# Designing a minibinder for a Kribbella PKD domain-containing protein

The target is a PKD domain-containing protein from Kribbella.

Target sequence: MLAETKSVVFPGLTVKVQPKDRTLVNFENNVYTDDSKVSSTTVTLLGFPVEVQATPISYTWRFGDGTPALTTSTPGKASPGKEIIHKYLKRGNVRLTVTTNYAARYNVAGTGWQYVPGTVPITGPATPLAIHEAIPVLVDPER

Starting binder: SKAMEEFKKELEELQKEGGLDPFAAALIPALGQVVELAVEDASEEELRRRKKKAKEEAKEYVKEFPELKKAFELLEEVFDEEIEKAKKAKQ

In silico complex, binder last:
């Protein structure tokens, strides 16, 4: 019950990558997440209703290739809106995550909203991506 | 009161620690405010009911967030002190 409430208020977001599942070394990959939103629920503490609300305010992207994490104020956009681009320089398999940094606030029994100090970082599930090297392809010159 | 001060200190220490479950971290300041409301101008009878409810709720919260165990133990002491104050105020 509490674990379910937690995931409703502070959802871990999934990285979406274009192209999906596999890409090439040096290819420009678009990353985003599309289910970022203000979330809220009401819990009961000692018989008092408490509204808890989470607002995404920034996103820390980890590309799984040893490059530094990137923090943005936008969740990115699916193509053609392409806002966050990343290239992989080595073949292999990586796991991408995004950490959504939430501003949290609560309202005890309707007395007014108060902010939780700092941010609440929530890392979502990893998205696998296979990075391939371009393999020379002999093009039939007679075609 | 002394128990209330110890309770609030525990909540502050929990917020300073890293590694808290994010949901528990968000609830900590709300818990502090709720406790102040729960004991403000409360009768002995009301405090006893709220203490009982707090003990029941603590079981679920501590099961899910073991890091809150000490805070809920101190909360029980808060209620005990407030109950004694309410008993003496009627004399």
């Amino acid at each position: 019950m509490l674990a379910e409430t937690k995931s409703v208020v502070f959802p871990g977001l999934t990285v979406k990558v274009q192209p999906k599942d596999r890409t090439l070394v040096n290819f420009e990959n678009n990353v985003y997440t599309d289910d970022s939103k203000v979330s809220s629920t009401t819990v009961t503490l000692l018989g008092f209703p408490v509204e808890v609300q989470a607002t995404p305010i920034s996103y820390t992207w980890r590309f799984g290739d040893g490059t530094p994490a990137l923090t943005t104020s936008t969740p990115g956009k699916a193509s053609p809106g392409k806002e966050i681009i990343h290239k992989y320089l080595k073949r292999g398999n990586v796991r991408l995550t995004v950490t959504t940094n939430y501003a949290a606030r609560y309202n005890v029994a309707g007395t007014g909203w108060q902010y939780v100090p700092g941010t609440v970082p929530i890392t979502g599930p990893a998205t696998p991506l296979a990075i391939h090297e371009a393999i020379p392809v002999l093009v039939d010159p007679e075609r | 009161s002394k128990a209330m001060e110890e309770f609030k200190k525990e909540l502050e220490e929990l917020q300073k620690e890293g590694g808290l479950d994010p949901f528990a971290a968000a609830l900590i300041p709300a818990l502090g405010q709720v406790v102040e409301l729960a004991v403000e101008d409360a009768s002995e009878e009301e405090l006893r009911r709220r203490k009982k409810k707090a003990k029941e709720e603590a079981k679920e919260y501590v099961k899910e967030f073991p890091e809150l165990k000490k805070a809920f133990e101190l909360l029980e002491e808060v209620f005990d002190e407030e109950i004694e104050k309410a008993k003496k105020a009627k004399q």

All structures and binding changes here are a computer model's predictions, not measurements.

## Helices 2 and 3 around target Leu2 and Leu46

Q: What happens when the binder takes Gln15Arg, Pro29Asn, Leu37Pro and Tyr61Phe together?

A: Predicted binding is about the same, so the starting design remains the parent, the best so far. Without a hydroxyl, Phe61 loses the hydrogen bond to the target's Thr44 backbone but still covers its Leu2 and Leu45. Asn29 and Pro37 keep their predecessors' partners, target Tyr106 and Phe48, while Arg15 makes no lasting contact.

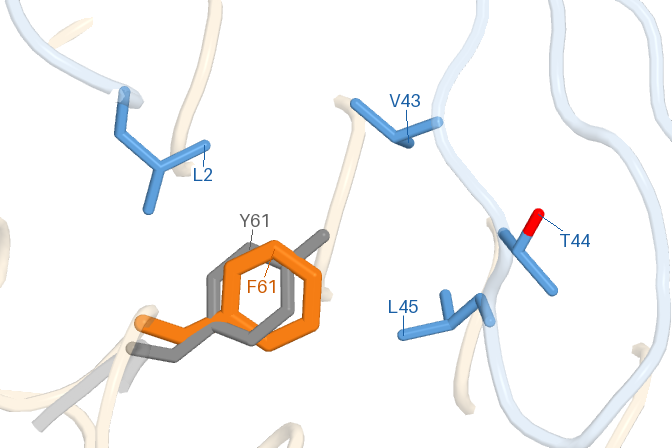
Tyr61Phe near target Leu2, Thr44 and Leu45, with the old side chain gray, the new one orange and target residues blue. Throughout, dashed lines are the polar contacts of just the one model drawn; the description keeps to bonds found in a majority of the models.

Q: How does a candidate with Phe23Tyr, Leu37Arg, Glu60Lys and Phe65Tyr fare?

A: It is about as likely to bind, by the model, and the parent stays. On helix 2, Tyr23 keeps target Phe10 and trades Thr5 and Lys6 for Leu2, Thr41, Val43 and Val52. Arg37 still lies against target Phe48, plausibly using its hydrocarbon stem. Lys60 lets go of target Leu2, and Tyr65 only grazes the target.

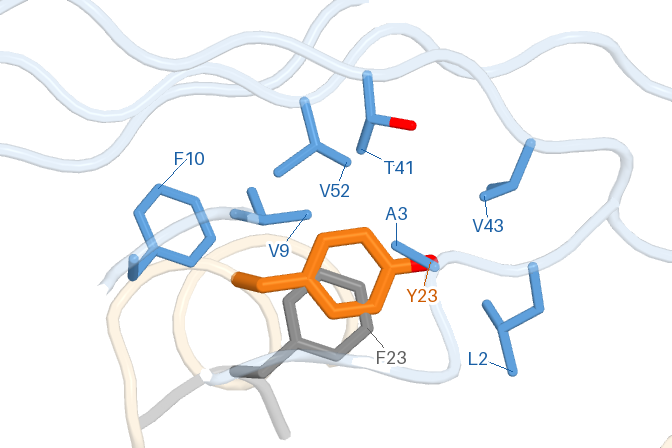
Phe23Tyr among target Leu2, Phe10, Thr41, Val43 and Val52.

Q: What does Leu31Pro do within helix 2?

A: It is predicted to destabilize the complex greatly, and no reliable pose emerges. Leu31 only brushes target Leu45 and Leu46, so lost contact is an unlikely cause. Proline lacks a backbone NH and may distort the main binding helix here.

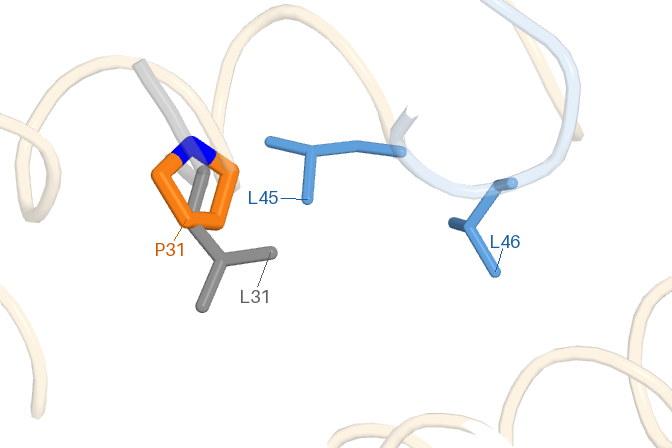
Leu31Pro beside target Leu45 and Leu46.

Q: What about Ala30Leu and Leu31Val, with Arg50Ile and Glu57Val on helix 3?

A: Predicted binding is far weaker, and the model cannot place the candidate with confidence. In the parent, Ala30 sits against target Tyr106, and Glu57 hydrogen-bonds to the backbone of target Leu46 and Gly47. Crowding at position 30 is possible, but no single substitution can be blamed.

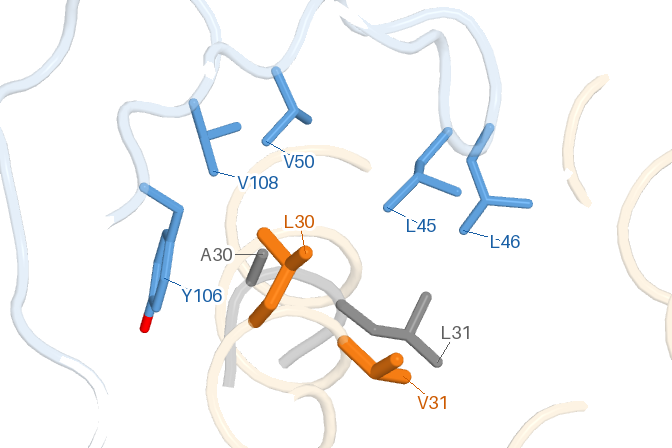
Ala30Leu and Leu31Val near target Leu45, Leu46 and Tyr106.

Q: How does helix 3 respond to Tyr61Ile?

A: Predicted binding hardly moves, and the parent stands. Ile61 keeps target Leu2 but gives up Leu45 and the Thr44 hydrogen bond, while binder Phe23 and Leu27 also settle against target Leu2. Neither the ring nor its hydroxyl seems essential.

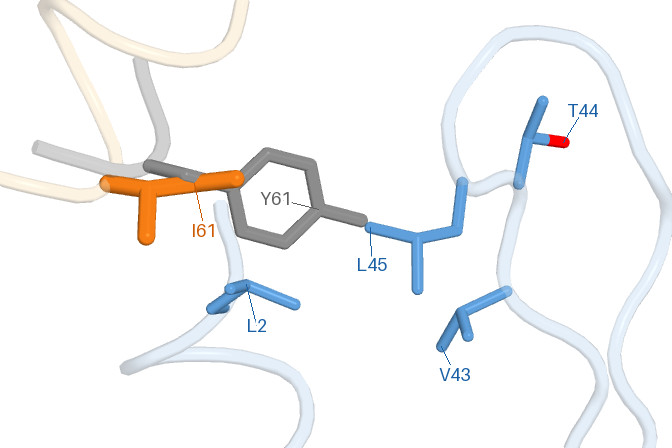
Tyr61Ile near target Leu2, Thr44 and Leu45.

Q: And to Lys53Tyr?

A: The model expects similar binding, so lysine stays. Lys53 rests on target Leu46 and Gly47, whereas Tyr53 finds no stable partner. That contact apparently contributes little.

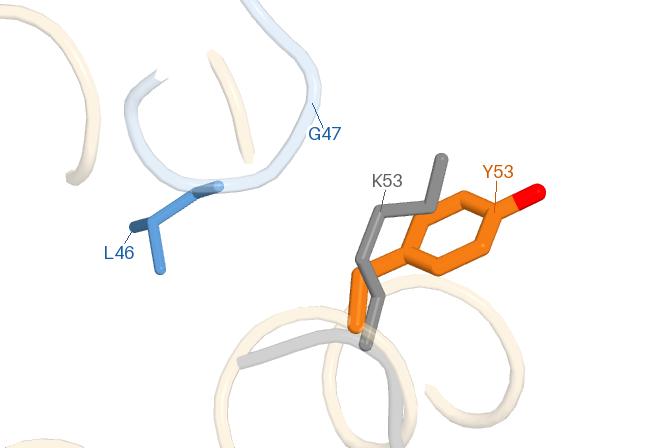
Lys53Tyr beside target Leu46 and Gly47.

## Helix 2 and the loop leading into it

Q: What follows from Gly19Ala in the loop?

A: It is predicted to strengthen binding, and this candidate becomes the parent. Ala19 merely skims target Val120, but nearby binder Pro22 gains target Phe10, Ala54 and Tyr102. Alanine is less flexible than glycine, so it may help by steadying the loop.

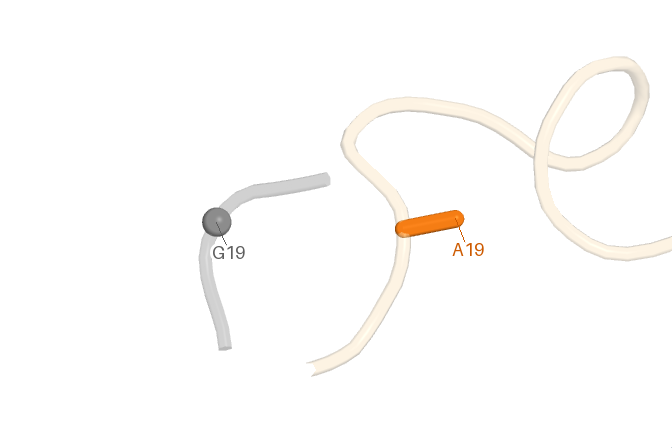
Gly19Ala, with the old binder laid onto the new pose and no target residue close enough to draw.

Q: What does Ala26Val bring to helix 2?

A: Predicted binding is essentially unchanged, and the substitution is set aside. Ala26 touches target Val52 and Tyr106, and the larger valine adds Phe10 and Val116. Meanwhile binder Pro22 loses its recently gained contacts, so the changes may cancel.

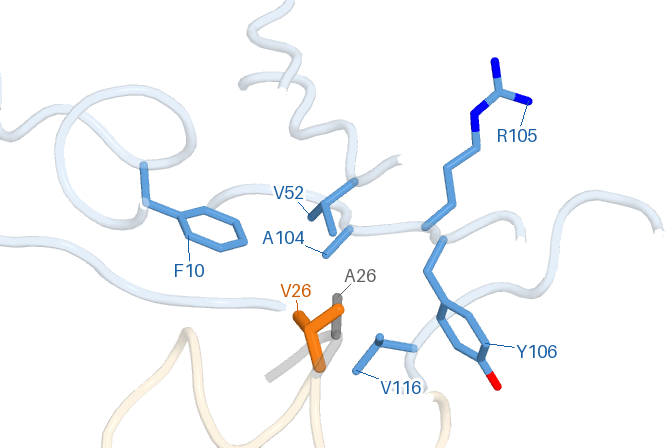
Ala26Val among target Phe10, Val52, Tyr106 and Val116.

Q: One turn along, what is the effect of Pro29Met?

A: The candidate is less likely to bind, by the model. Methionine keeps target Tyr106 and reaches Val116 and Pro117, while binder Pro22 slips off target Ala54, Tyr102 and Ile122. The contacts do not clearly explain the decline, but more local packing is no guarantee of a gain.

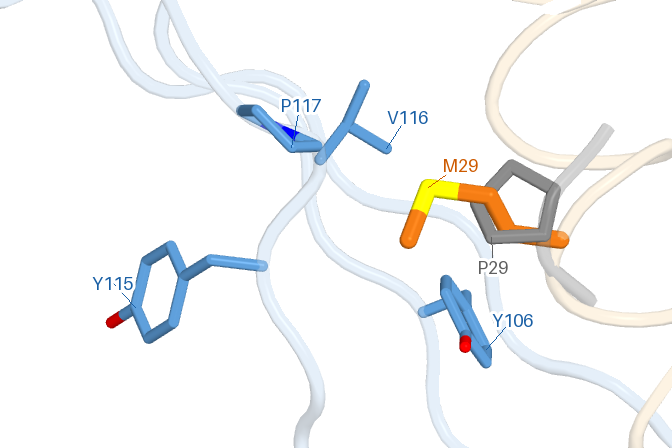
Pro29Met beside target Tyr106, Val116 and Pro117.

Q: What if Asp21Tyr, Ala25Tyr, Val34Leu and Glu57Trp come together?

A: They are predicted to impair binding severely, leaving no trustworthy pose. All four enlarge a side chain, and Asp21Tyr removes the charge that pairs with target Lys6. The parent's Val34 nestles among target Leu45, Leu46, Phe48 and Val108, where extra bulk might not fit, though the cause is not isolated.

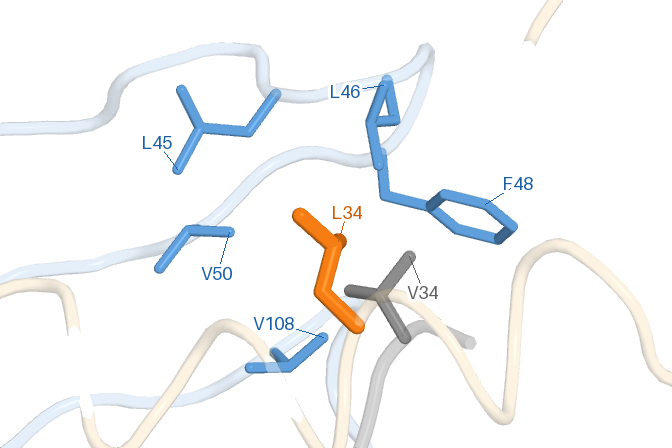
Val34Leu among target Leu45, Leu46, Phe48 and Val108.

Q: How does Gln33Leu affect helix 2's fit?

A: It is predicted to weaken binding. Both side chains lie against target Val108, but only glutamine's amide can hydrogen-bond to target Thr111. A polar tip probably helps here, although the first candidate lost that bond with no net cost.

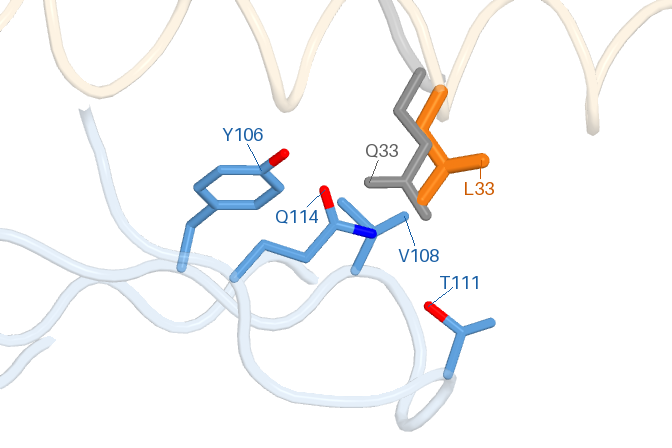
Gln33Leu near target Val108 and Thr111.

Q: Where do Leu20Phe, Pro22Lys, Glu60Arg and Phe65Leu lead?

A: Predicted binding is much weaker, with no dependable pose. The parent's Pro22 fits among target Phe10, Ala54, Tyr102, Val120 and Ile122, a largely nonpolar patch that should suit a charged lysine poorly. The other substitutions may also contribute, including the one at binder Phe65, which rests on target Lys6.

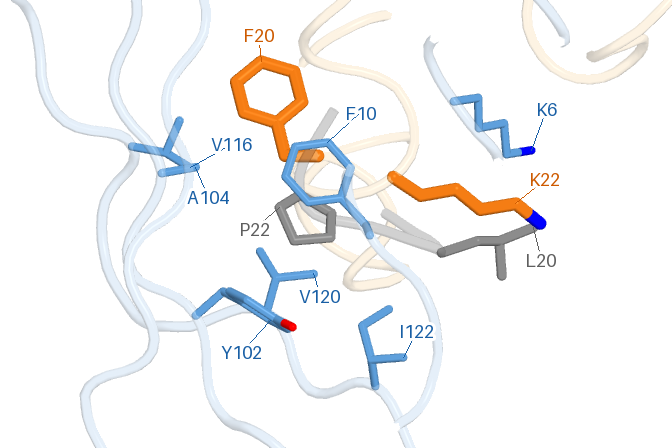
Pro22Lys and Leu20Phe near target Phe10, Tyr102, Val120 and Ile122, with the variant laid onto the parent's pose.

Q: What does Ala26Lys do?

A: It is predicted to destabilize the complex. Lysine leaves target Val52 and Tyr106 for Val116 and Val120, and hydrogen-bonds to the target's Pro117 backbone. Since valine is tolerated, this hydrophobic site seems to prefer a compact, uncharged residue.

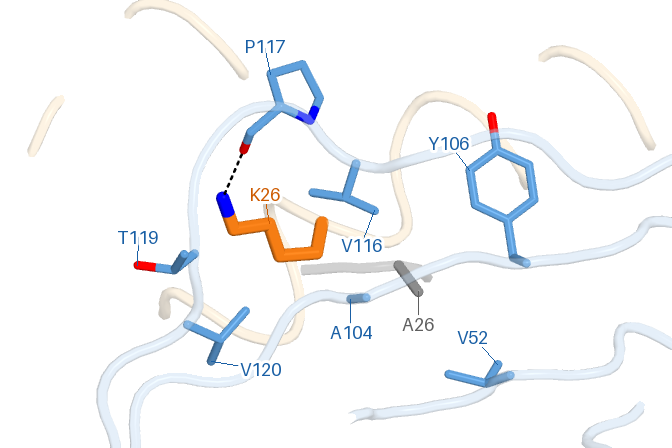
Ala26Lys near target Val52, Tyr106, Val116, Pro117 and Val120.

Q: How do Leu20Met, Asp21Tyr, Phe23Leu and Glu64Trp play out?

A: Predicted binding stays roughly level, and the parent is kept. Tyr21 exchanges the salt bridge to target Lys6 for packing on Val9, Phe10 and Pro11. Leu23 keeps target Val52 but otherwise shifts to Val8, Ser39, Gln53 and Ala54. Trp64 moves from target Ala3 to Met1 and Thr5, and Met20 stays peripheral. This edge seems to allow more than one arrangement.

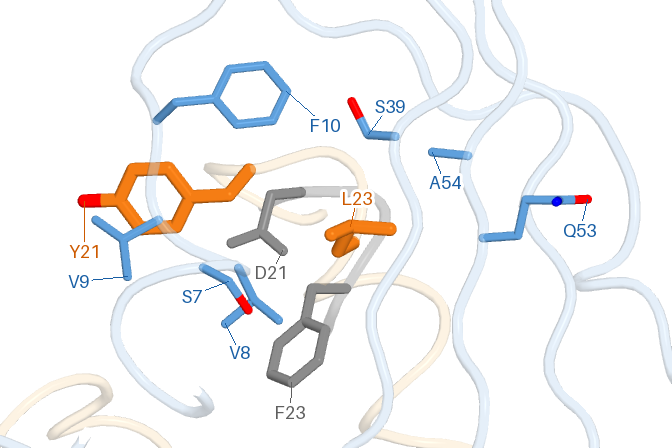
Phe23Leu and Asp21Tyr near target Val8, Val9, Phe10, Ser39 and Ala54.

## The binder surface facing target Val116 and Leu46

Q: What comes of combining Gln15Arg, Ala25Gln, Ala26Val and Arg50Tyr?

A: Predicted binding is stronger, and all four pass into the new parent. Val26 again adds target Phe10 and Val116, and Tyr50 replaces arginine against target Phe48, offering one aromatic ring to another. Gln25 makes only glancing contact, and Arg15 nothing steady. Ala26Val was neutral alone, so the gain seems to need at least one companion.

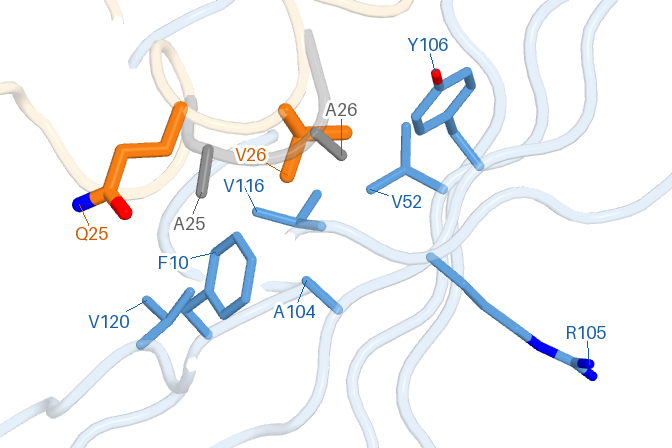
Ala26Val and Ala25Gln near target Phe10, Tyr106, Val116 and Val120.

Q: And what of Ala3Gly, Pro29Met, Leu31Ile and Glu57Ile?

A: The set is predicted to improve binding and is carried forward. Met29 packs against target Tyr106, Val116 and Pro117, and its backbone now hydrogen-bonds to Tyr106. Binder Gln25 gains a hydrogen bond to the target's Pro117 backbone. Ile31 stays on target Leu45, Ile57 trades a hydrogen bond for nonpolar contact with target Leu46, and Gly3 lies off the interface. Pro29Met was unfavorable alone in an earlier parent, so context appears to matter, and the credit cannot be divided.

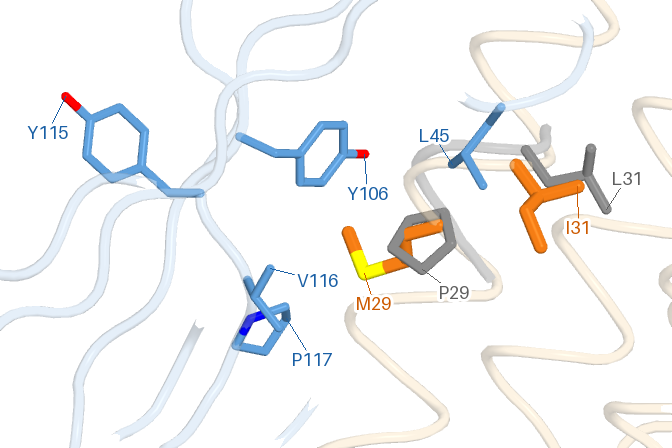
Pro29Met and Leu31Ile near target Leu45, Tyr106, Val116 and Pro117.

Q: What does Ile57Met change on helix 3?

A: Predicted binding is weaker, so isoleucine stays. Both residues touch target Leu46, and elsewhere binder Phe79 gains that leucine while binder Gln33 loses target Tyr106. These contacts offer no clear explanation, though methionine's greater flexibility could be a cost.

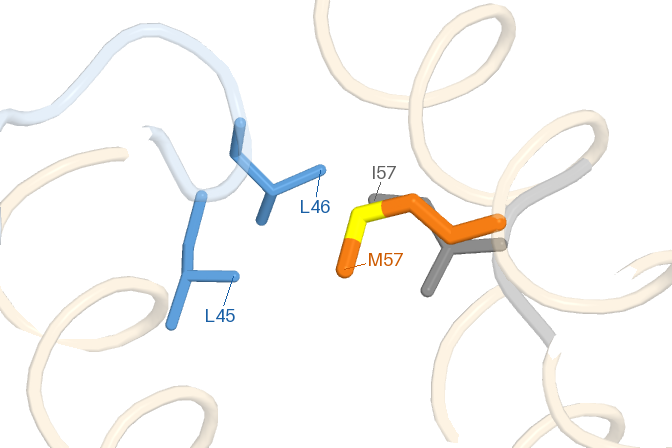
Ile57Met beside target Leu45 and Leu46.

Q: How does the parent take Gln25Val, Val26Pro, Leu27Thr and Tyr61Leu?

A: The candidate is far less likely to bind, by the model. Val25 cannot hydrogen-bond to target Pro117, Pro26 loses target Val116, and Thr27 releases target Leu2, which Leu61 still touches. Binder Met29 also loses its hydrogen bond to target Tyr106. Several small losses along helix 2 probably add up.

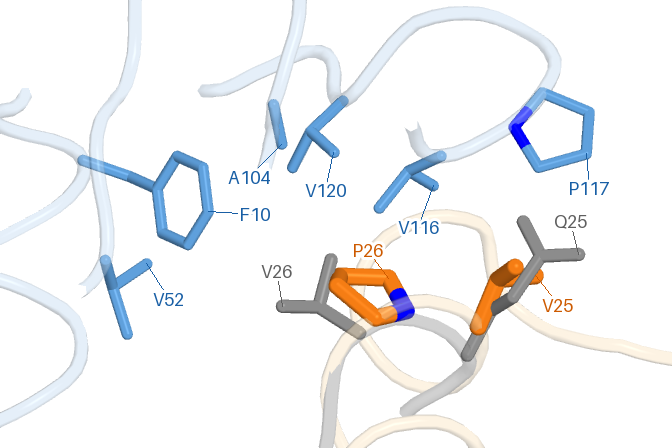
Val26Pro and Gln25Val near target Phe10, Val116 and Pro117.

## The whole interface

The best design carries Ala3Gly, Gln15Arg, Gly19Ala, Ala25Gln, Ala26Val, Pro29Met, Leu31Ile, Arg50Tyr and Glu57Ile. Its predicted binding is far stronger than the starting binder's, and its interface is modelled with confidence.

Final binder: SKGMEEFKKELEELRKEGALDPFAQVLIMAIGQVVELAVEDASEEELRRYKKKAKEIAKEYVKEFPELKKAFELLEEVFDEEIEKAKKAKQ

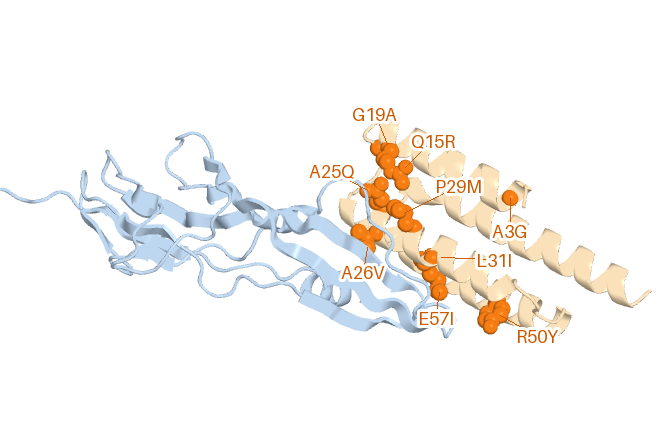
The final complex, with the target pale blue, the binder pale orange and side chains that differ from the start as orange spheres.

The predictions favor a mostly hydrophobic face on binder helix 2. At one end, Pro22 meets target Val120 and Pro121, while Phe23 and a compact Val26 cover target Phe10. In the middle, a small Ala30 sits on target Tyr106, alongside Met29, which is favored only in combination. Further along, Val34 lies among target Leu45, Leu46, Phe48 and Val108. Binder Gln25 and Gln33 supply polar tips for the target's Pro117 backbone and Thr111, and alanine is preferred to glycine at loop position 19.

Helix 3 supports this face with Tyr50 on target Phe48, Ile57 on target Leu46, and an aromatic or aliphatic residue at position 61 on target Leu2. Binder positions 21, 23, 37 and 53 appear more forgiving.

The clearest things to avoid in the binder are proline at 31, lysine at 26, leucine at 33 and methionine in place of Ile57. A charge at 22, proline at 26 and extra bulk at 30 or 34 are also suspect, though each appears only alongside other substitutions.